# A nanobody against a Vibrio peptidyl-prolyl cis-trans isomerase

The target was a peptidyl-prolyl cis-trans isomerase from Vibrio, possibly a single domain of it, and the binder was a nanobody. All structures and binding effects described here were computed, not measured in a laboratory.

Target sequence: MKVHYHGELLDGTVFDSSVERGEPISFGLNQVIKGWQEGVQLMVVGEKTRFYIPSNLGYGKNGTGPIPPSAVLIFDVELLAIE

Starting nanobody, numbered sequentially along the chain: QVQLQESGGGLVQAGGSLRLSCTVSGRTLDDYNVGWFRQAAGKGREFVAAMRRIGGSTYHTDSVKGRFTISKDSAKNTMYLQMNSLKPEDTAVYYCAHGPPIGYYDEEESYNNWGQGTQVTVSS

Backbone model:
Amino acid sequence: MKVHYHGELLDGTVFDSSVERGEPISFGLNQVIKGWQEGVQLMVVGEKTRFYIPSNLGYGKNGTGPIPPSAVLIFDVELLAIE
Amino acid sequence: QVQLQESGGGLVQAGGSLRLSCTVSGRTLDDYNVGWFRQAAGKGREFVAAMRRIGGSTYHTDSVKGRFTISKDSAKNTMYLQMNSLKPEDTAVYYCAHGPPIGYYDEEESYNNWGQGTQVTVSS
Repeated sequence: MKVHYHGELLDGTVFDSSVERGEPISFGLNQVIKGWQEGVQLMVVGEKTRFYIPSNLGYGKNGTGPIPPSAVLIFDVELLAIE
Repeated sequence: QVQLQESGGGLVQAGGSLRLSCTVSGRTLDDYNVGWFRQAAGKGREFVAAMRRIGGSTYHTDSVKGRFTISKDSAKNTMYLQMNSLKPEDTAVYYCAHGPPIGYYDEEESYNNWGQGTQVTVSS
């Protein structure tokens, strides 16, 4: 799958954005966080969807880098292609 | 197409040092998770170190913490693994890997592009 994404914390902090870089990413569904596995598999090409991902489907109690422990993640995802 | 090429492996005595390099082509390493895994003879491939896209943080598995350091040179699209205080148990084929930024950095399944591997042999 090939997507553009924009990721924020609940407080509006952007932790990552392919949109800001101008370069989409490609991945297999089994290679991403569980919340993306559950949500992105339901999308159709051309769809844009906002996901609110609870921490147990994201980076959990430990977080990762700028993502604090137990954080809810907000992703805007646009499905560009199924590869 | 993303391609990864390792270099810098070889034979070294215990206590010695090696620096592995992984040059990424077809994609900037800065937009993805990149990491090192290793496979000793007769064993599965295990996580060694990663540099995460989100926040740029580094992680090292406990057995190499304090001895190995992952780093990068974005201008050369190359990541490195500096291996110090090498032990015979570090003997393995070392693989560099590249995967989506929204993945789990320490899981083999989260990486979709792999190098061919470079042998590191540490003699006593």

In the starting design, CDR3 placed I102 among the target's Y5, I33, W36 and F75, with the binder's P100, P101 and Y104 packed nearby. CDR2 set I54 against the target's F15 and its neighbours. The binder's D31 and R53 formed salt bridges with the target's R21 and D16, respectively.

Each mutant was made from the current lead, the best design up to that point, and compared with it. Replacements always refer to binder positions.

## CDR2 beside the target's T64–P66 loop

R52L replaced an arginine that packed against the target's T64 and hydrogen-bonded to it. Predicted binding was stronger, and the mutant became the current lead. Leucine only grazed T64, but the binder's Y104 gained contact with the target's K34, and its S110 bonded to the backbone of the target's Q31. The arginine's bond may not have repaid the cost of confining a long, charged side chain.

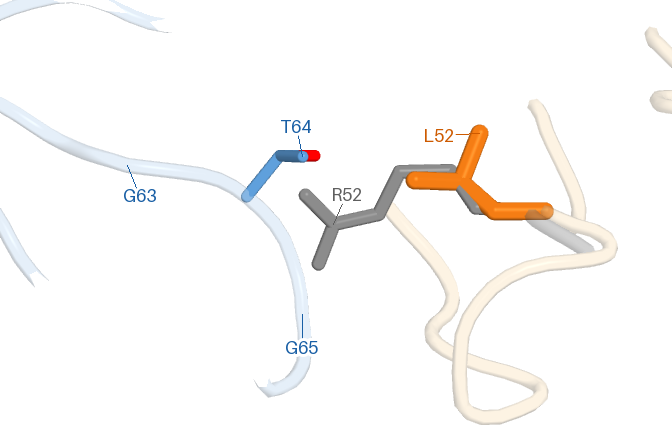
R52L beside the target's G63, T64 and G65, with the old side chain in gray, the new one in orange and target residues in blue. In every panel, a dashed line is a polar contact in that particular model; the discussion ignores those that don't recur across predictions.

G55F added a ring where glycine had scarcely reached the target's P66. This mutant was a poorer predicted binder and was set aside. Phenylalanine packed against the target's F15 and P66, but the binder's Y32 and P101 lost contact with the target's I25 and Y5, respectively. The added bulk may have shifted the nanobody's seating.

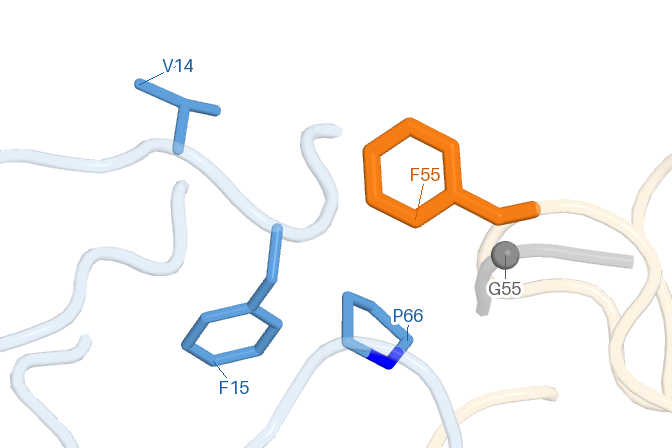
G55F with the target's V14, F15 and P66.

## Contacts around the target's Q31

S110A removed the hydroxyl from a serine that hydrogen-bonded to the backbone of the target's Q31. The modelled interface improved, and the replacement was carried forward. Alanine bonded to Q31 through its own backbone, and the binder's N112 gained a hydrogen bond to the same residue. The hydroxyl was apparently dispensable.

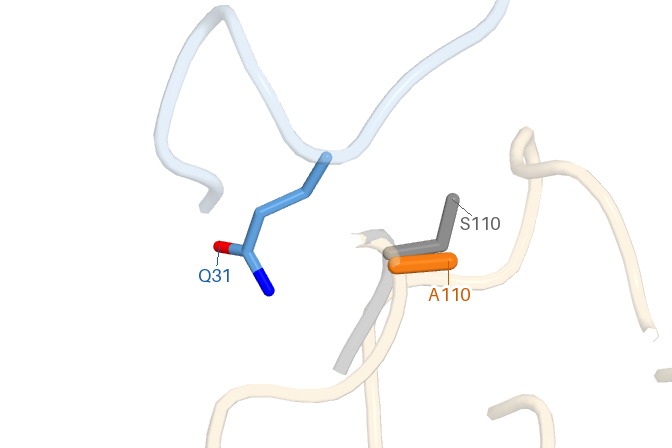
S110A beside the target's Q31.

A110G then took the methyl group from that alanine, whose backbone bonded to the target's Q31. The change was expected to reduce affinity, so alanine stayed. Glycine lost the bond and hardly met Q31, perhaps because its greater flexibility left the backbone less well positioned.

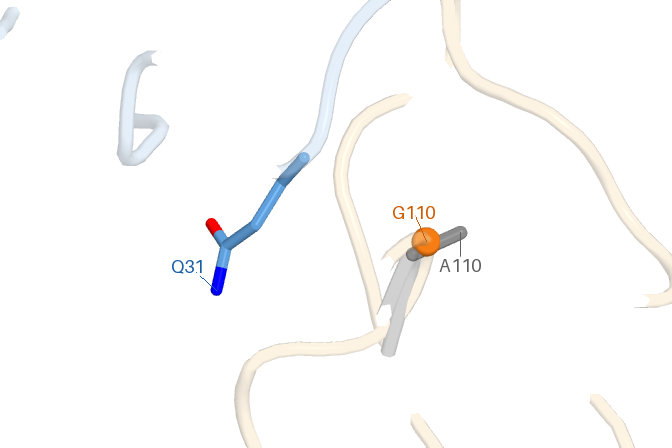
A110G beside the target's Q31.

## The two loops on the target's aromatic surface

L52I+P100L altered a leucine that grazed the target's T64 and a proline that packed against the target's F27, Q31 and V32. Predicted binding was weaker, and neither was kept. Isoleucine packed against T64, but the new leucine missed V32, and the binder's D31 lost its salt bridge. Removing proline may have loosened CDR3, although the two effects could not be separated.

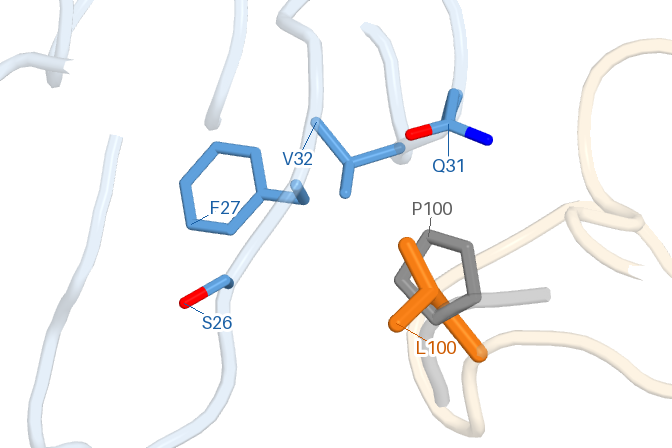
P100L with the target's S26, F27, Q31 and V32.

I54L+Y104F changed two well-connected residues. I54 touched the target's F15, D16, Y59, P66 and I67, while Y104 packed against the target's I33, K34 and Y59 and bonded to the backbone of its K34 and G58. The modelled interface deteriorated sharply, and the pair was dropped. Leucine lost I67, and phenylalanine, lacking a hydroxyl, retained only faint contacts, with the target's Q31, V32 and Q37. Either loss could have contributed.

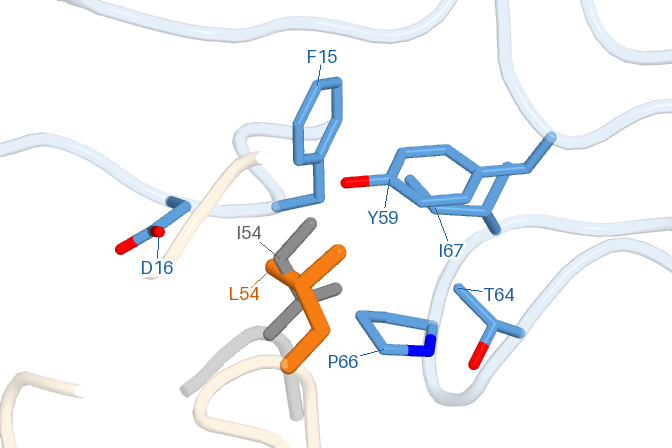
I54L with the target's F15, D16, Y59, T64, P66 and I67.

## The polar rim

E109N exchanged a glutamate that lay just within reach of the target's N30 and Q31. Predicted binding was essentially unchanged, and the current lead stood. Asparagine bonded to the backbone of N30, but such a bond may do little more than replace one to water.

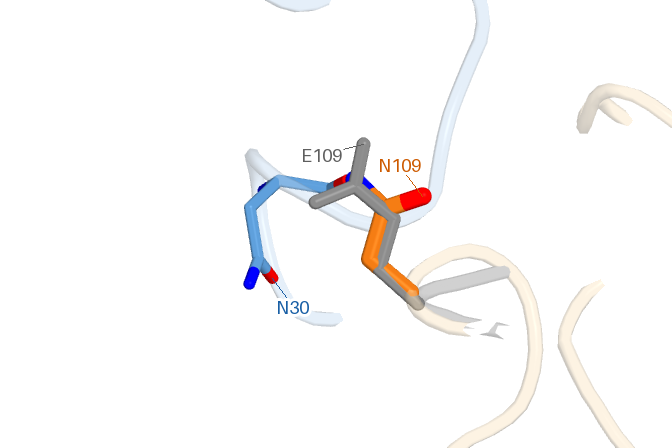
E109N beside the target's N30.

S57E put a longer, acidic side chain where serine lightly touched the target's G65 and P66. The result was a poorer predicted binder, which was not retained. Glutamate packed against G65, while the binder's N112 lost its hydrogen bond to the target's Q31. A larger residue may have been hard to accommodate against this loop.

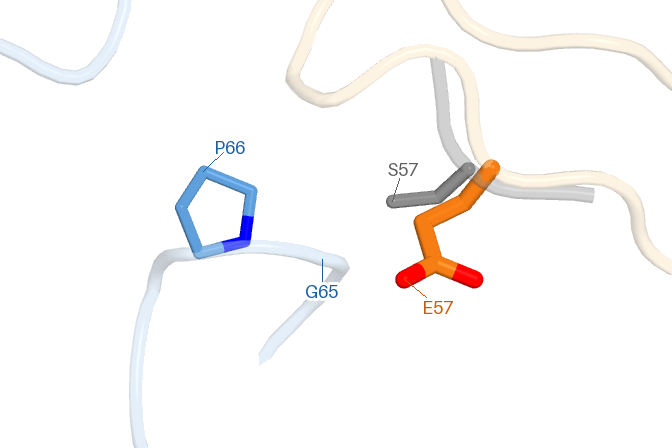
S57E with the target's G65 and P66.

D31Y replaced the CDR1 aspartate that packed against the target's R21 and formed a salt bridge with it. Expected affinity stayed about level, and aspartate remained. Tyrosine still packed against R21, so contact between ring and arginine may have compensated for the lost charge pair.

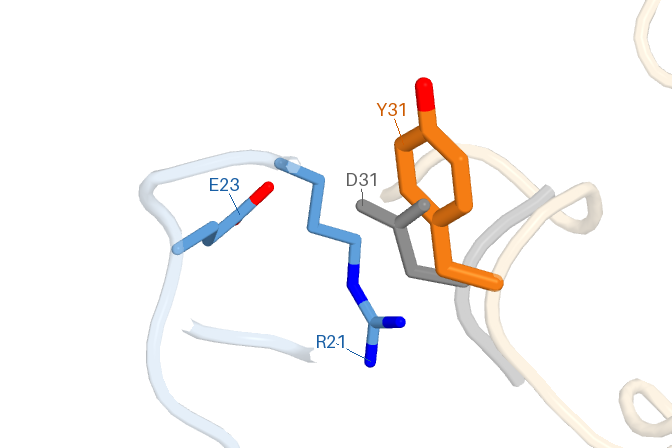
D31Y with the target's R21 and E23.

## The hydrophobic pocket

I102Y enlarged the residue that sat among the target's Y5, I33, W36 and F75 and shared a backbone hydrogen bond with I33. Predicted binding was far weaker, and isoleucine was retained. The mutant could not be placed reliably on the target, so no new contacts could be assigned. The pocket probably could not accept a long, rigid ring with a polar tip.

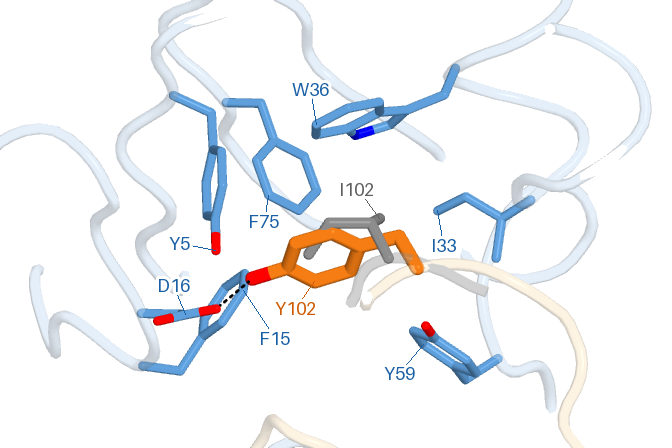
I102Y with the target's Y5, F15, D16, I33, W36, Y59 and F75.

## The flanks of CDR2 and CDR3

Y105P+E109N changed a tyrosine with no steady target contact, together with the glutamate that brushed the target's N30 and Q31. The pair was expected to enhance affinity, and this mutant became the current lead. Asparagine again bonded to the backbone of N30, while proline made no steady contact. Since E109N alone had been neutral, proline probably mattered, by itself or with asparagine. The contacts did not explain the gain, though a stiffer loop is plausible.

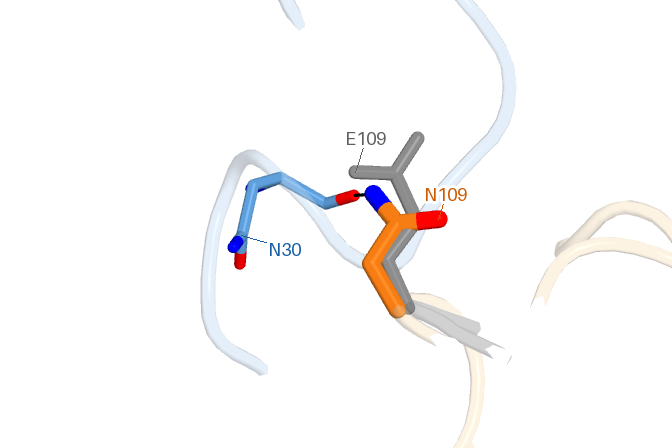
E109N, from the Y105P+E109N mutant, beside the target's N30.

S57R replaced a serine that, in this lead, hydrogen-bonded to the backbone of the target's G65. It gave a much poorer predicted binder and was discarded. Arginine packed against the target's T64 and G65 and bonded to the backbone of its N62 instead, while the binder's Y59 stopped packing against T64. With both charges now disfavored, size seemed the likelier problem.

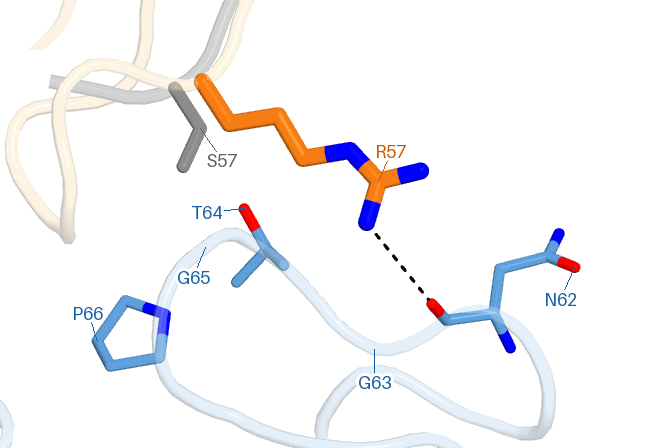
S57R along the target's loop from N62 to P66.

Y104R removed the ring that packed against the target's I33, K34 and Y59, with hydrogen bonds to the backbone of the target's K34 and G58. Predicted binding became much weaker, so tyrosine stayed. Arginine kept only the G58 bond, and the binder's G103 lost its backbone bond to the target's Y59. The site appeared to need ring packing as well as a hydrogen-bonding tip.

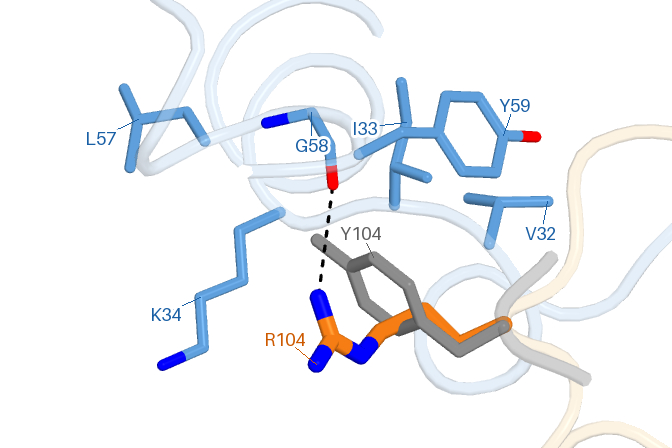
Y104R with the target's I33, K34, G58 and Y59.

L52V+Y111F shortened a leucine that now packed against the target's T64 and removed the hydroxyl from a tyrosine that skimmed the target's Q31. The modelled interface deteriorated markedly, and both were rejected. Valine and phenylalanine each made only slight contact, and the binder's S57 lost its bond to the target's G65. These small changes did not fully explain the drop, and neither replacement could be singled out.

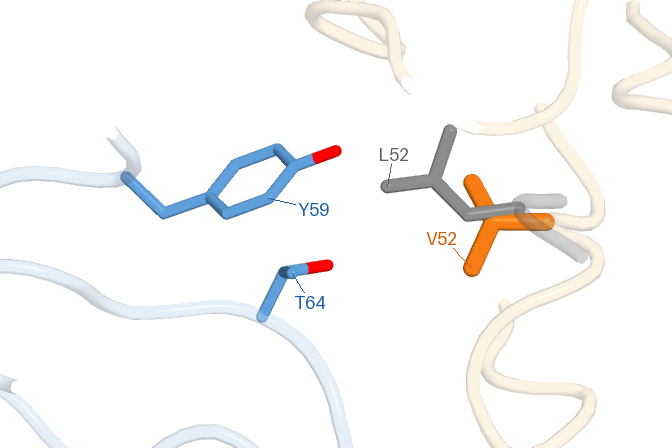
L52V with the target's Y59 and T64.

## The edges of the pocket

P101Y replaced a proline that rested against the target's Y5 and I25. This was expected to reduce affinity greatly, and proline was kept. Tyrosine touched the target's R21 and I25 but not Y5, and the binder's I54 lost contact with the target's Y59 and I67. The larger ring may have disturbed the seating of both loops.

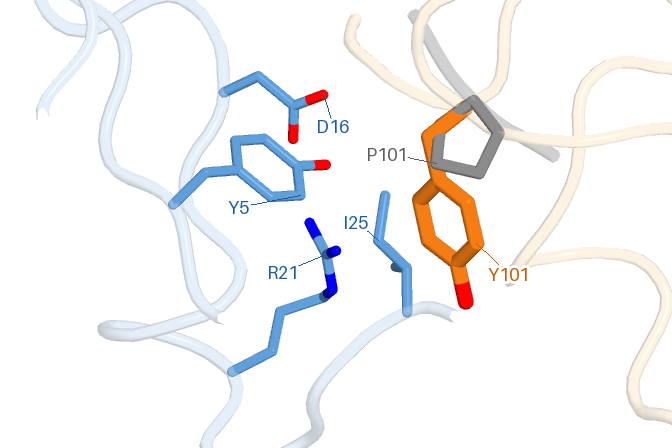
P101Y with the target's Y5, D16, R21 and I25.

N112L exchanged an asparagine that both packed against the target's Q31 and hydrogen-bonded to it. The mutant was a far poorer predicted binder and went no further. Leucine preserved the packing but could not make the bond, which suggested that Q31 needed a polar partner here.

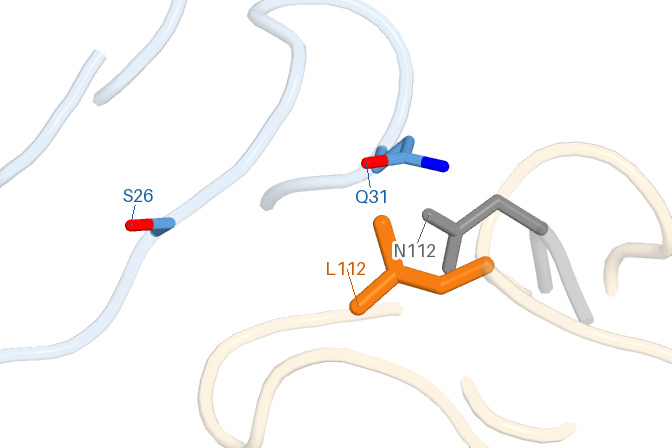
N112L with the target's S26 and Q31.

## CDR2 from the target's G65 to its D16

S57L put a nonpolar side chain in place of the serine bonded to the backbone of the target's G65. Predicted binding was again much weaker, and serine stayed. Leucine packed against G65 without the bond. Acidic, basic and hydrophobic replacements had all been disfavored, consistent with a site suited to a small polar residue.

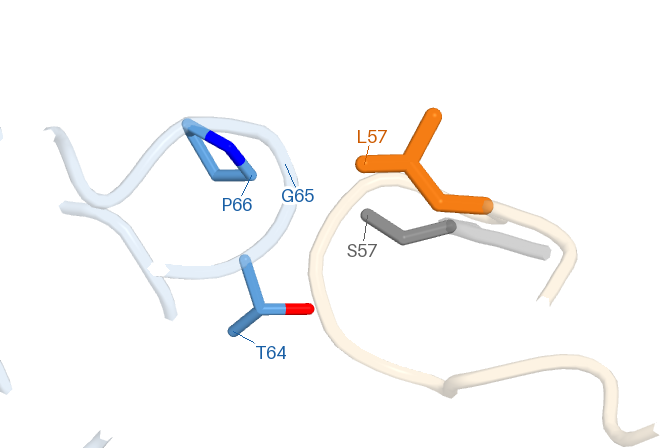
S57L with the target's T64, G65 and P66.

I54P replaced the isoleucine that spanned the target's F15, D16, Y59, P66 and I67. The modelled interface deteriorated, leaving the current lead in place. Proline kept F15, D16 and P66 but missed Y59 and I67. Like leucine before it, it seemed to lack the shape needed to cover the whole patch.

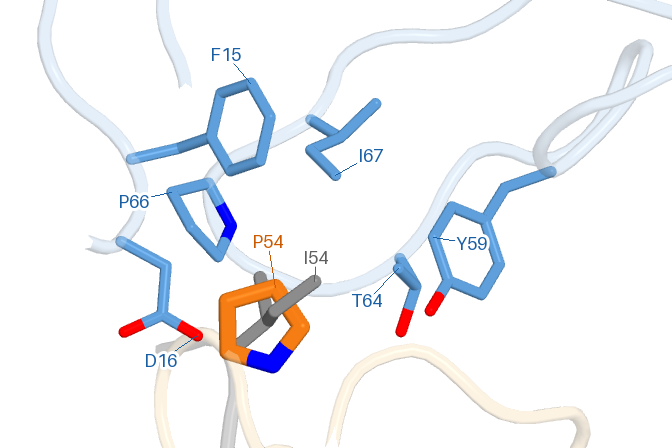
I54P with the target's F15, D16, Y59, T64, P66 and I67.

R53K exchanged an arginine that formed a salt bridge with the target's D16 and packed against the like-charged R21 of the target. Expected affinity was about the same, and arginine remained. Lysine preserved both relationships and also packed against D16, suggesting that either positive side chain could serve.

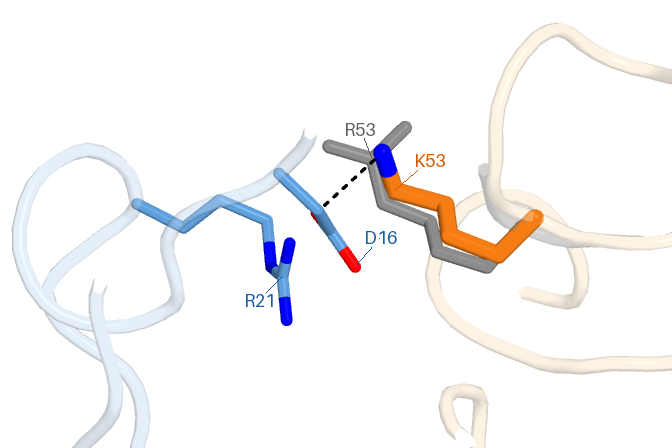
R53K with the target's D16 and R21.

## What the target wants from a binder

The best design carried R52L+Y105P+E109N+S110A. It was a far better predicted binder than the starting nanobody, although its interface was modelled with only moderate confidence.

Final sequence: QVQLQESGGGLVQAGGSLRLSCTVSGRTLDDYNVGWFRQAAGKGREFVAAMLRIGGSTYHTDSVKGRFTISKDSAKNTMYLQMNSLKPEDTAVYYCAHGPPIGYPDEENAYNNWGQGTQVTVSS

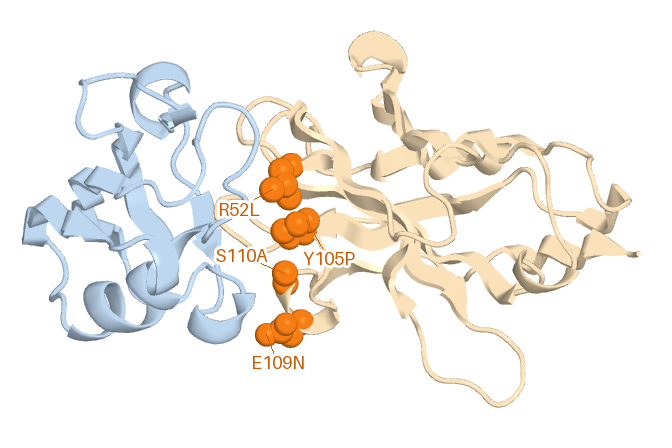
The whole final complex, with the target in pale blue, the binder in pale orange and side chains that differ from the start as orange spheres.

The predictions favor a binder anchored by a compact aliphatic residue, I102, in the pocket formed by the target's Y5, I33, W36 and F75. Around it they favor the binder's P101 against the target's Y5 and I25, Y104 for ring packing and bonds to the target's backbone, and I54 across the patch from the target's F15 to its I67.

At the rim, they favor the binder's small S57 beside the target's G65, polar N112 and small A110 beside the target's Q31, and leucine over arginine at position 52. Proline at binder position 105 helped in company with N109. Position 53 accepted either arginine or lysine opposite the target's D16, and position 31 accepted aspartate or tyrosine.

The models argue against added bulk at binder positions 55, 57, 101 and 102, glycine at 110, and giving up the hydrogen bonds of Y104 or N112. A new contact at the replaced position was not enough when established contacts elsewhere were lost.